This site is a chemical compromise. Arginines and lysines crowd the target's surface and call for acidic partners, but among them runs a greasy strip of alanine and isoleucine that calls for hydrophobic ones, and a few of the target's own aspartates sit close by. A binder has to serve all three without setting like charges against each other. The target is a Nucleotidyltransferase family protein from Pseudomonadota, possibly a single domain of it. Every structure and every outcome described here is computed; none is measured.

Target sequence: MEARLHDLLNADPWRMAILHLLRTLDLPDGWVAAGFVRDAVWDHLHGHAPSIPVGDIDIIWFDPIRTDPALDRQIEQQLAALRQDIDWSVKNQARMHLRNRDALYADAADAMRHWTETATAIGVRLTADERLEINAPFGLDDLFGLRLVPGPAFLGARRAIFDARVRTKRWLTRYPRLQPD

Starting binder, a 93-residue minibinder: MNKFMIKLIKALLDLMTELVENAEFLTPKEIEEAIDAILDFAEEIVEEYKKLTGNDPEDAKEMVSYLEFIFEILDDFDDGDFGFAKRWRKRRR

Folding the sequences together gives this model.
């Protein structure tokens, strides 16, 4: 499945351009994540033409020293100056535990283990030698299997939030082959 | 959190979902009125939680923060056409 994702992204010039741009920022533990990866796979599996994501392009990074949200906004502004056609979301995951009401995270992967869906908890980047690197804390099986599975933090009392998110994102309309949990 | 509060939060989520699913059949004014009604209900959830937990101001603050978290999760990784989290923060200024 990693080879499938590798081939899919390498055949997508628009997404590859974004991965090259992220690499130039050299953000510690930095990834393009969430809908950037998830929608590329779901579009492919539904026979859709590769599409520009509908929402934000989500960049995450992890630096427990530089946690001021103003720095994330500055990076968003730098990216907007380079690609005015993209809505950027930059979030240092080292600060997100407070919003998410979690204990401190160890790294970007640990932060992603607390996200709402296993299929959303996926990041990609290019290494310095331009190889694709995949960060998938739950693996790729749910993503490529078209399974909508809540992350572990959403299995109990928070399950209703996961259910509402699936409906409000209208994923089952856009991607009718998805399998609800 | 007790079973009653879980049901209130689920009802809030159901209202938000209903608005999103039916927005194409609504005017911009109707959408705005529905958002306001949803946020009014969220404020009532805060007051009800406060009453159930002994009128402690810290419990009210905790519920405000939890509802903000819910709104942000629903907006996460999307531009959020409805802006629930932004509007909720504005009411709590």
């Amino acid at each position: 499945m990693e080879a499938r994702l590798h081939d899919l992204l390498n055949a997508d010039p628009w997404r590859m351009a974004i991965l090259h741009l992220l690499r130039t920022l050299d953000l510690p533990d930095g990834w393009v994540a969430a809908g950037f990866v998830r929608d590329a796979v779901w579009d492919h599996l539904h026979g859709h033409a590769p599409s520009i994501p509908v929402g934000d392009i989500d960049i995450i990074w992890f630096d427990p020293i530089r946690t001021d949200p103003a720095l994330d906004r500055q990076i968003e502004q730098q990216l907007a100056a380079l690609r005015q056609d993209i809505d950027w979301s930059v979030k240092n995951q080292a600060r997100m535990h407070l919003r998410n009401r979690d204990a401190l995270y160890a790294d970007a992967a640990d932060a992603m283990r607390h996200w709402t869906e296993t299929a959303t908890a996926i990041g990609v980047r290019l290494t310095a030698d331009e190889r694709l690197e995949i960060n998938a804390p739950f693996g790729l099986d749910d993503l490529f299997g078209l399974r909508l599975v809540p992350g572990p933090a959403f299995l109990g009392a928070r399950r209703a939030i996961f259910d509402a998110r699936v409906r409000t994102k209208r994923w089952l309309t856009r991607y009718p082959r998805l399998q609800p949990d | 959190m007790n079973k009653f509060m879980i049901k209130l939060i689920k009802a809030l989520l159901d209202l938000m979902t209903e608005l999103v699913e039916n927005a194409e059949f609504l005017t911009p004014k109707e959408i705005e009125e529905a958002i306001d009604a949803i946020l009014d209900f969220a404020e009532e959830i805060v007051e009800e939680y406060k009453k159930l937990t002994g009128n402690d101001p810290e419990d009210a603050k905790e519920m405000v923060s939890y509802l903000e978290f819910i709104f942000e999760i629903l907006d996460d990784f999307d531009d959020g056409d409805f802006g629930f989290a932004k509007r909720w923060r504005k009411r709590r200024r």

In the starting model, the binder meets the target through helix 1, helix 3 and the loop after helix 3. L13 and I70 rest against the target's I161, with L13 also touching A160 and A164. E21 forms a salt bridge with the target's R167, E62 with R101, and E72 and D76 with R99. F77, in the loop, lies among the target's A34, D58, W115 and T120. Each step below changes the parent, meaning the best design so far, and only a favored change is carried forward.

The first step pairs T17V in helix 1 with F77D in the loop. Together they are strongly disfavored by the calculation. T17 touches the target's R167 and T168 in the parent, and F77 fills its place beside A34 and D58. The model settles on no reliable placement for the pair, so there are no new contacts to read. Aspartate is much shorter than phenylalanine and may leave that place unfilled, though this step cannot separate the two substitutions. The starting design remains the parent.

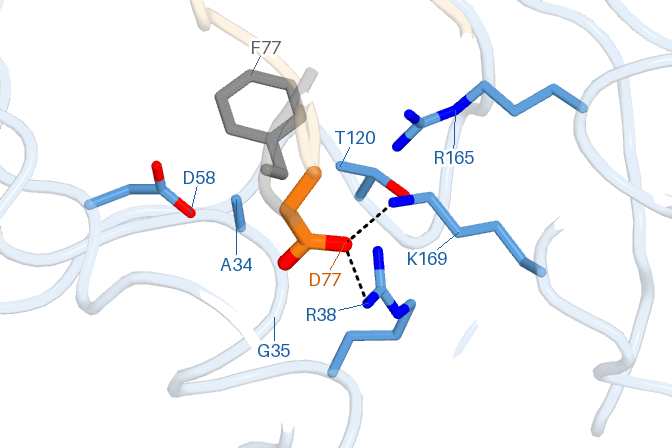
F77D in close-up, with the old side chain gray, the new one orange, and the target's A34, G35, R38, D58, T120, R165 and K169 blue. The close-ups each come from a single predicted structure, whose polar contacts are dashed; the text goes by what most predictions agree on, which may be fewer bonds.

Next come L74M, near the end of helix 3, and D76T, in the loop just after it. The calculation disfavors this pair. M74 still touches the target's A164 but trades R165 for T168, and its backbone hydrogen bond to K169 is gone. T76 keeps a backbone hydrogen bond to K169 but loses the one to R165, along with the salt bridge to R99. Threonine has no charge to offer an arginine, which probably contributes; the share due to L74M is unknown.

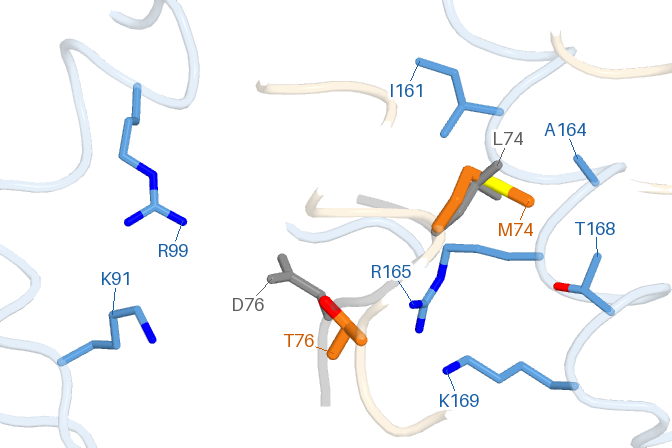
L74M and D76T beside the target's K91, R99, I161, A164, R165, T168 and K169.

I73T, in helix 3, is a single substitution, and it is favored by the calculation. I73 touches the target's T116 and I161; T73 keeps I161, swaps T116 for F154, and retains the backbone hydrogen bond to R165. The smaller, more polar side chain seems to suit this mixed spot, although the contacts alone hardly explain the gain. T73 joins the parent.

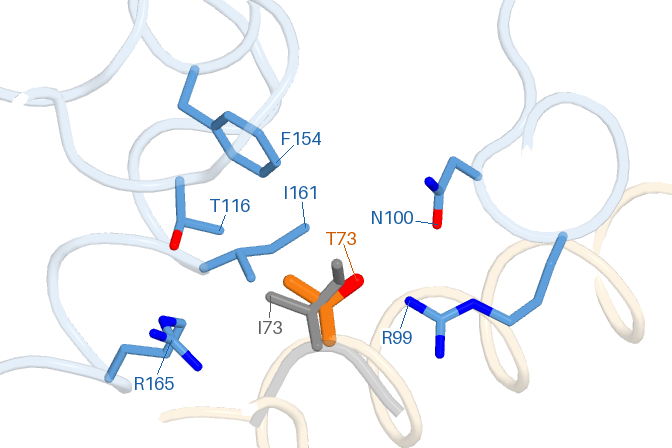
I73T with the target's R99, N100, T116, F154, I161 and R165.

The following step combines L13M in helix 1 with D76E in the loop, and the calculation strongly disfavors the combination. M13 touches the same three target residues as L13. E76 holds its salt bridge to the target's R99 and adds one to K91, but its backbone hydrogen bond to K169 disappears, as does V20's to R170. The longer acid may disturb the loop's backbone pairing, but with two substitutions that stays a guess.

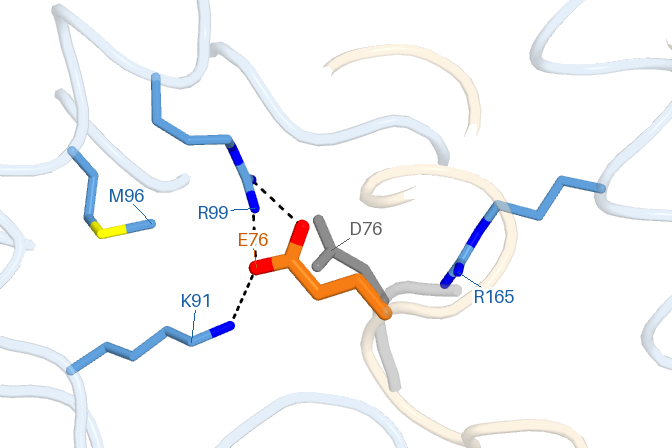
D76E with the target's K91, M96, R99 and R165.

D78Y, further along the loop, is strongly disfavored. In the parent, D78 lies against the target's K169. With tyrosine the model finds no dependable pose, so what replaces that contact is unknown. Tyrosine is far bulkier than aspartate and lacks its charge, and the bulk is the likelier problem.

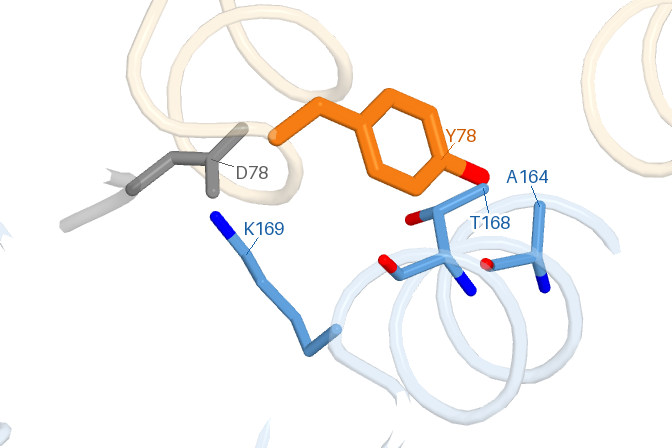
D78Y, laid onto the parent's pose, near the target's A164, T168 and K169.

With E72D, in helix 3, the calculation sees no real difference. D72 keeps both the contact and the salt bridge that E72 makes with the target's R99, while V20 and E21 in helix 1 lose backbone hydrogen bonds to R170. Either acid can apparently answer this arginine. The parent keeps E72.

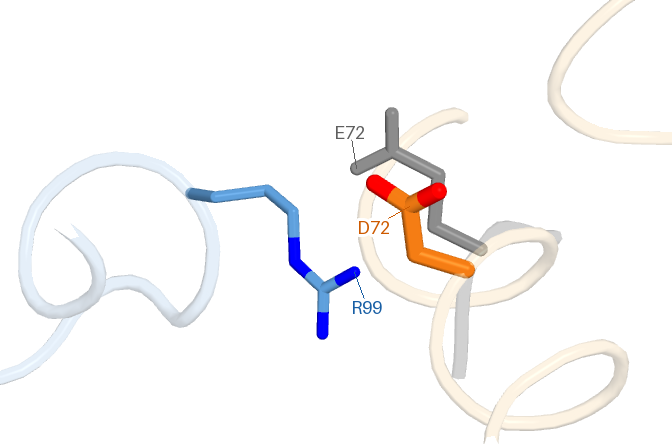
E72D facing the target's R99.

L13Y and E72Q are tried together, and the pair is disfavored. Y13 still touches the target's A160, I161 and A164, so its contacts look unchanged. Q72 stays against R99 but, being neutral, gives up the salt bridge. That loss is a plausible cost, yet the larger ring at position 13 could matter as much.

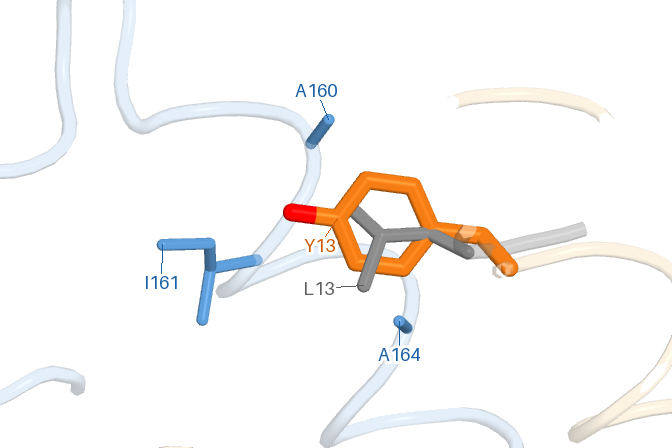
L13Y against the target's A160, I161 and A164.

D78G leaves the prediction about where it was, neither favored nor disfavored. The parent's D78 rests against the target's K169; G78 has only a slight contact with K169 and G55. Losing the side chain costs little here, which suggests that D78 contributes little. The parent stays as it is.

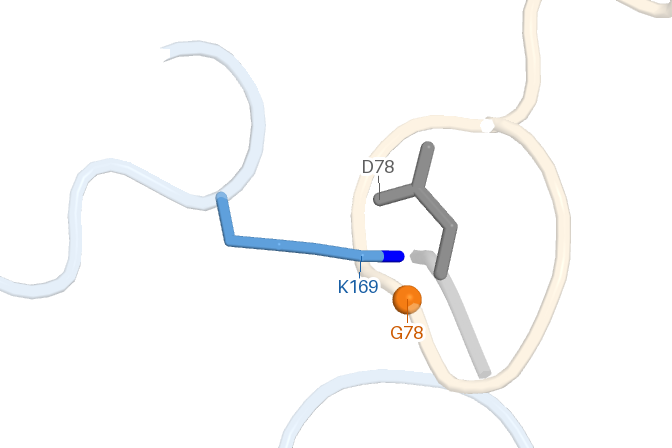
D78G near the target's K169.

Another double step joins L13I in helix 1 to T73D in helix 3. It is strongly disfavored by the calculation. L13 covers the target's A160, I161 and A164, and T73 touches F154 and I161; the altered binder has no trustworthy pose to compare. A charged aspartate is a poor match for F154 and I161, a likely reason, but L13I is not cleared of blame.

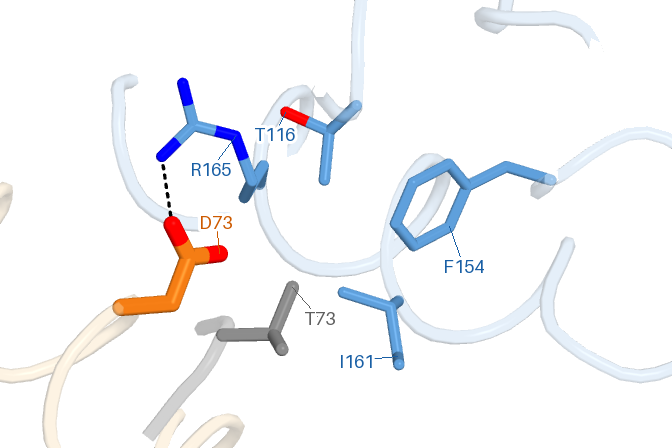
T73D with the target's T116, F154, I161 and R165.

F77D now appears alone, on the parent that carries T73, and again the calculation strongly disfavors it. F77 sits among the target's A34, D58, W115 and T120, and the model offers no convincing arrangement for D77. The substitution is therefore harmful in the prediction without any help from T17V. The short side chain remains the simplest explanation.

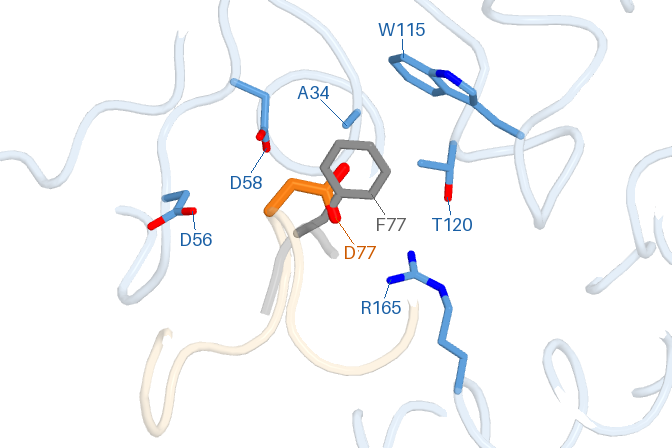
F77D with the target's A34, D56, D58, W115, T120 and R165.

L74K, in helix 3, is strongly disfavored. L74 lies on the target's A164 and R165 while its backbone hydrogen-bonds to K169. No clear pose emerges for K74. Lysine brings a positive charge toward a positively charged neighborhood, so repulsion is a reasonable inference.

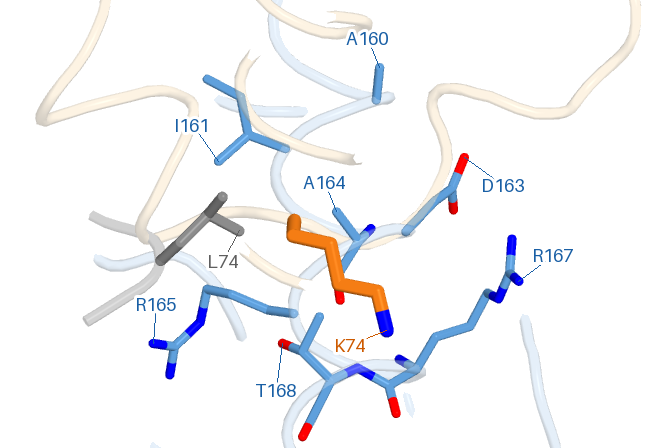
L74K, laid onto the parent's pose, near the target's A160, I161, D163, A164, R165, R167 and T168.

T17V returns, this time alongside F77E, and the calculation favors the pair. V17 keeps the target's R167 and T168 and adds A164. E77 gives up the contacts of F77 for salt bridges to R38 and R165, and its side chain hydrogen-bonds to the backbone of G35, despite lying close to the like-charged D58. Glutamate's extra length over aspartate may let it reach these partners, but the gain belongs to the pair. Both V17 and E77 enter the parent.

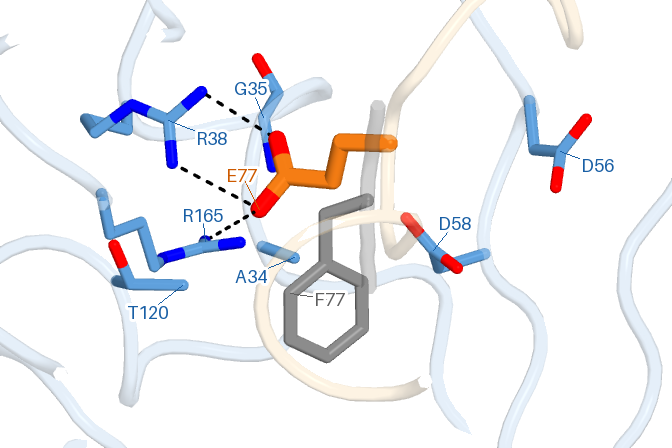
F77E among the target's A34, G35, R38, D56, D58, T120 and R165.

Y66E in helix 3 and D78G in the loop, taken together, make no clear difference to the prediction. Y66 touches the target's R101; E66 keeps that contact and adds salt bridges to R101 and R158. G78 has the same slight contacts as D78, while the neighboring D79 gains a salt bridge to K169. More charge pairing brings no predicted benefit, and the contacts don't say why. The parent is unchanged.

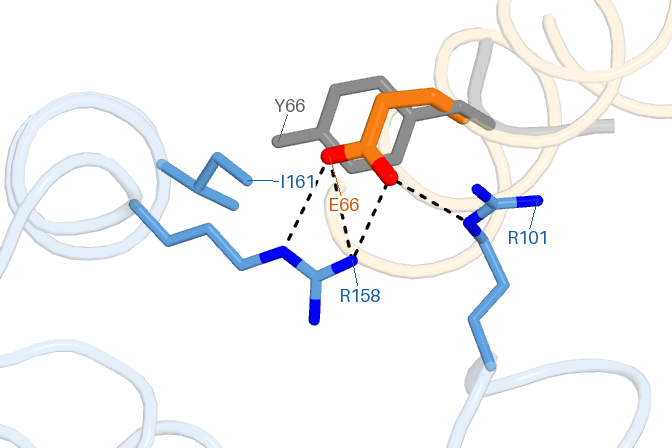
Y66E with the target's R101, R158 and I161.

F69M, in helix 3, is another near tie. F69 touches the target's N100, F154 and R158; M69 keeps N100 and R158 but exchanges F154 for I161. Both side chains are large and hydrophobic, which may be why the swap is tolerated. F69 stays in the parent.

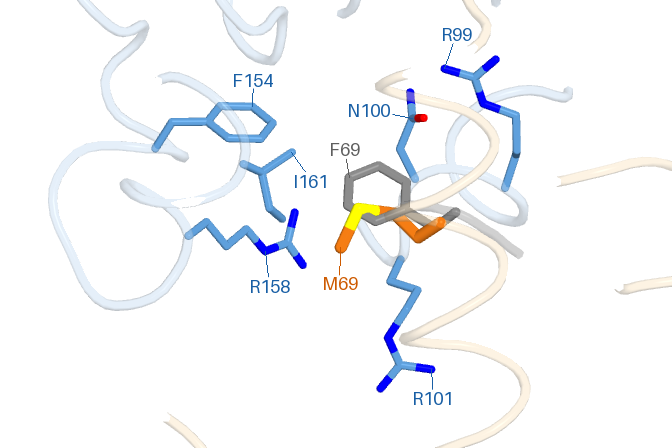
F69M with the target's R99, N100, R101, F154, R158 and I161.

S65A and L74I, both in helix 3, are strongly disfavored as a pair. S65 has only a glancing contact with the target's R101, while L74 covers A164 and R165. The model commits to no pose for the variant. Isoleucine is about as greasy as leucine, so the contacts do not explain so large a drop, nor which substitution causes it.

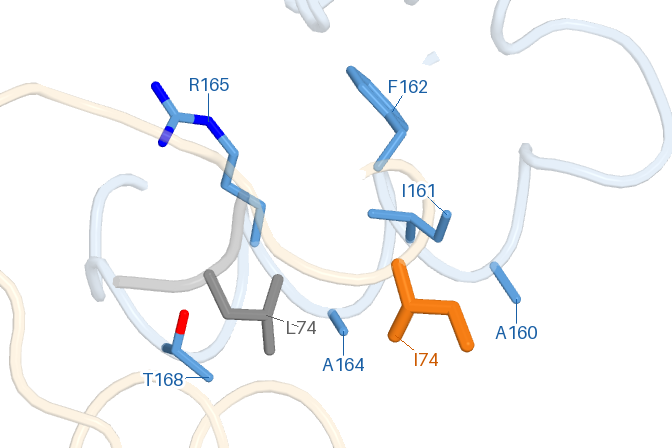
L74I, laid onto the parent's pose, near the target's A160, I161, F162, A164, R165 and T168.

I6Q, in helix 1, accompanies a second trial of Y66E, and the prediction hardly moves. I6 has no steady contact with the target, and Q6 only grazes A157. E66 again forms salt bridges with R101 and R158, while E77 loses its hydrogen bond to the backbone of G35. Any gain from the new charge pairs may be offset elsewhere. The parent stands.

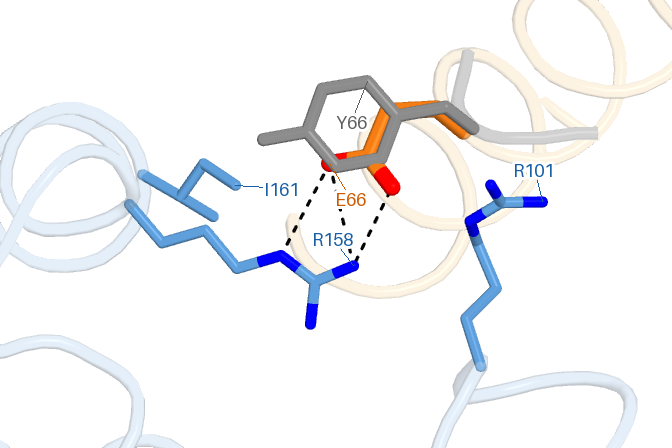
Y66E with the target's R101, R158 and I161.

E18K in helix 1 is combined with D78G in the loop, and the calculation strongly disfavors the two together. Position 18 has no steady contact with the target before or after, and G78 touches it as lightly as D78 does. L13 loses I161, and E21 loses its backbone hydrogen bond to R170. D78G is neutral alone on an earlier parent, so suspicion falls on E18K, which adds positive charge to a binder facing many arginines, but nothing isolates it.

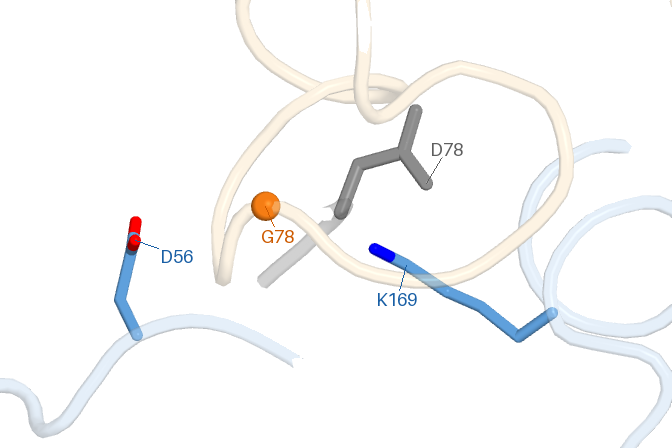
D78G with the target's D56 and K169.

The best design overall is thus the starting binder with T17V, I73T and F77E, and the calculation strongly favors it over the start.

Final binder: MNKFMIKLIKALLDLMVELVENAEFLTPKEIEEAIDAILDFAEEIVEEYKKLTGNDPEDAKEMVSYLEFIFETLDDEDDGDFGFAKRWRKRRR

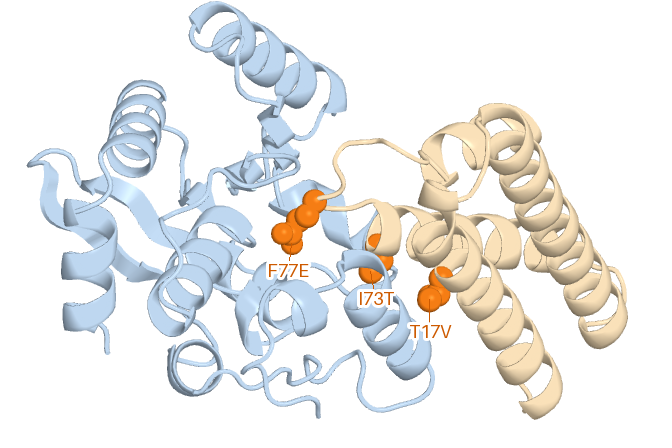
The whole final complex, with the target pale blue, the binder pale orange, and the side chains that differ from the start as orange spheres.

For this target, the predictions favor a binder that covers the greasy strip and answers the arginines with well-placed acids. Position 13 keeps leucine over A160, I161 and A164; methionine, tyrosine and isoleucine all appear only in disfavored pairs, so none is judged alone. Position 74 also favors leucine: lysine fails by itself, while methionine and isoleucine fail in company. At 73, threonine is preferred to isoleucine, and aspartate looks risky. Position 69 accepts phenylalanine or methionine.

Among the charged positions, 72 wants an acid for R99, of either length; glutamine is seen only in a disfavored pair. Aspartate at 76 pairs with R99 and holds R165 and K169 through its backbone, and both replacements belong to disfavored pairs. Position 77 is the most exacting: aspartate is strongly disfavored even alone, while glutamate, tested only with V17, reaches R38 and R165. Position 66 tolerates tyrosine or glutamate, and 78 tolerates aspartate or glycine but not tyrosine. What the predictions advise against is bulk at 78, a short acid at 77, and lysine at 74, with a more tentative warning about lysine at 18.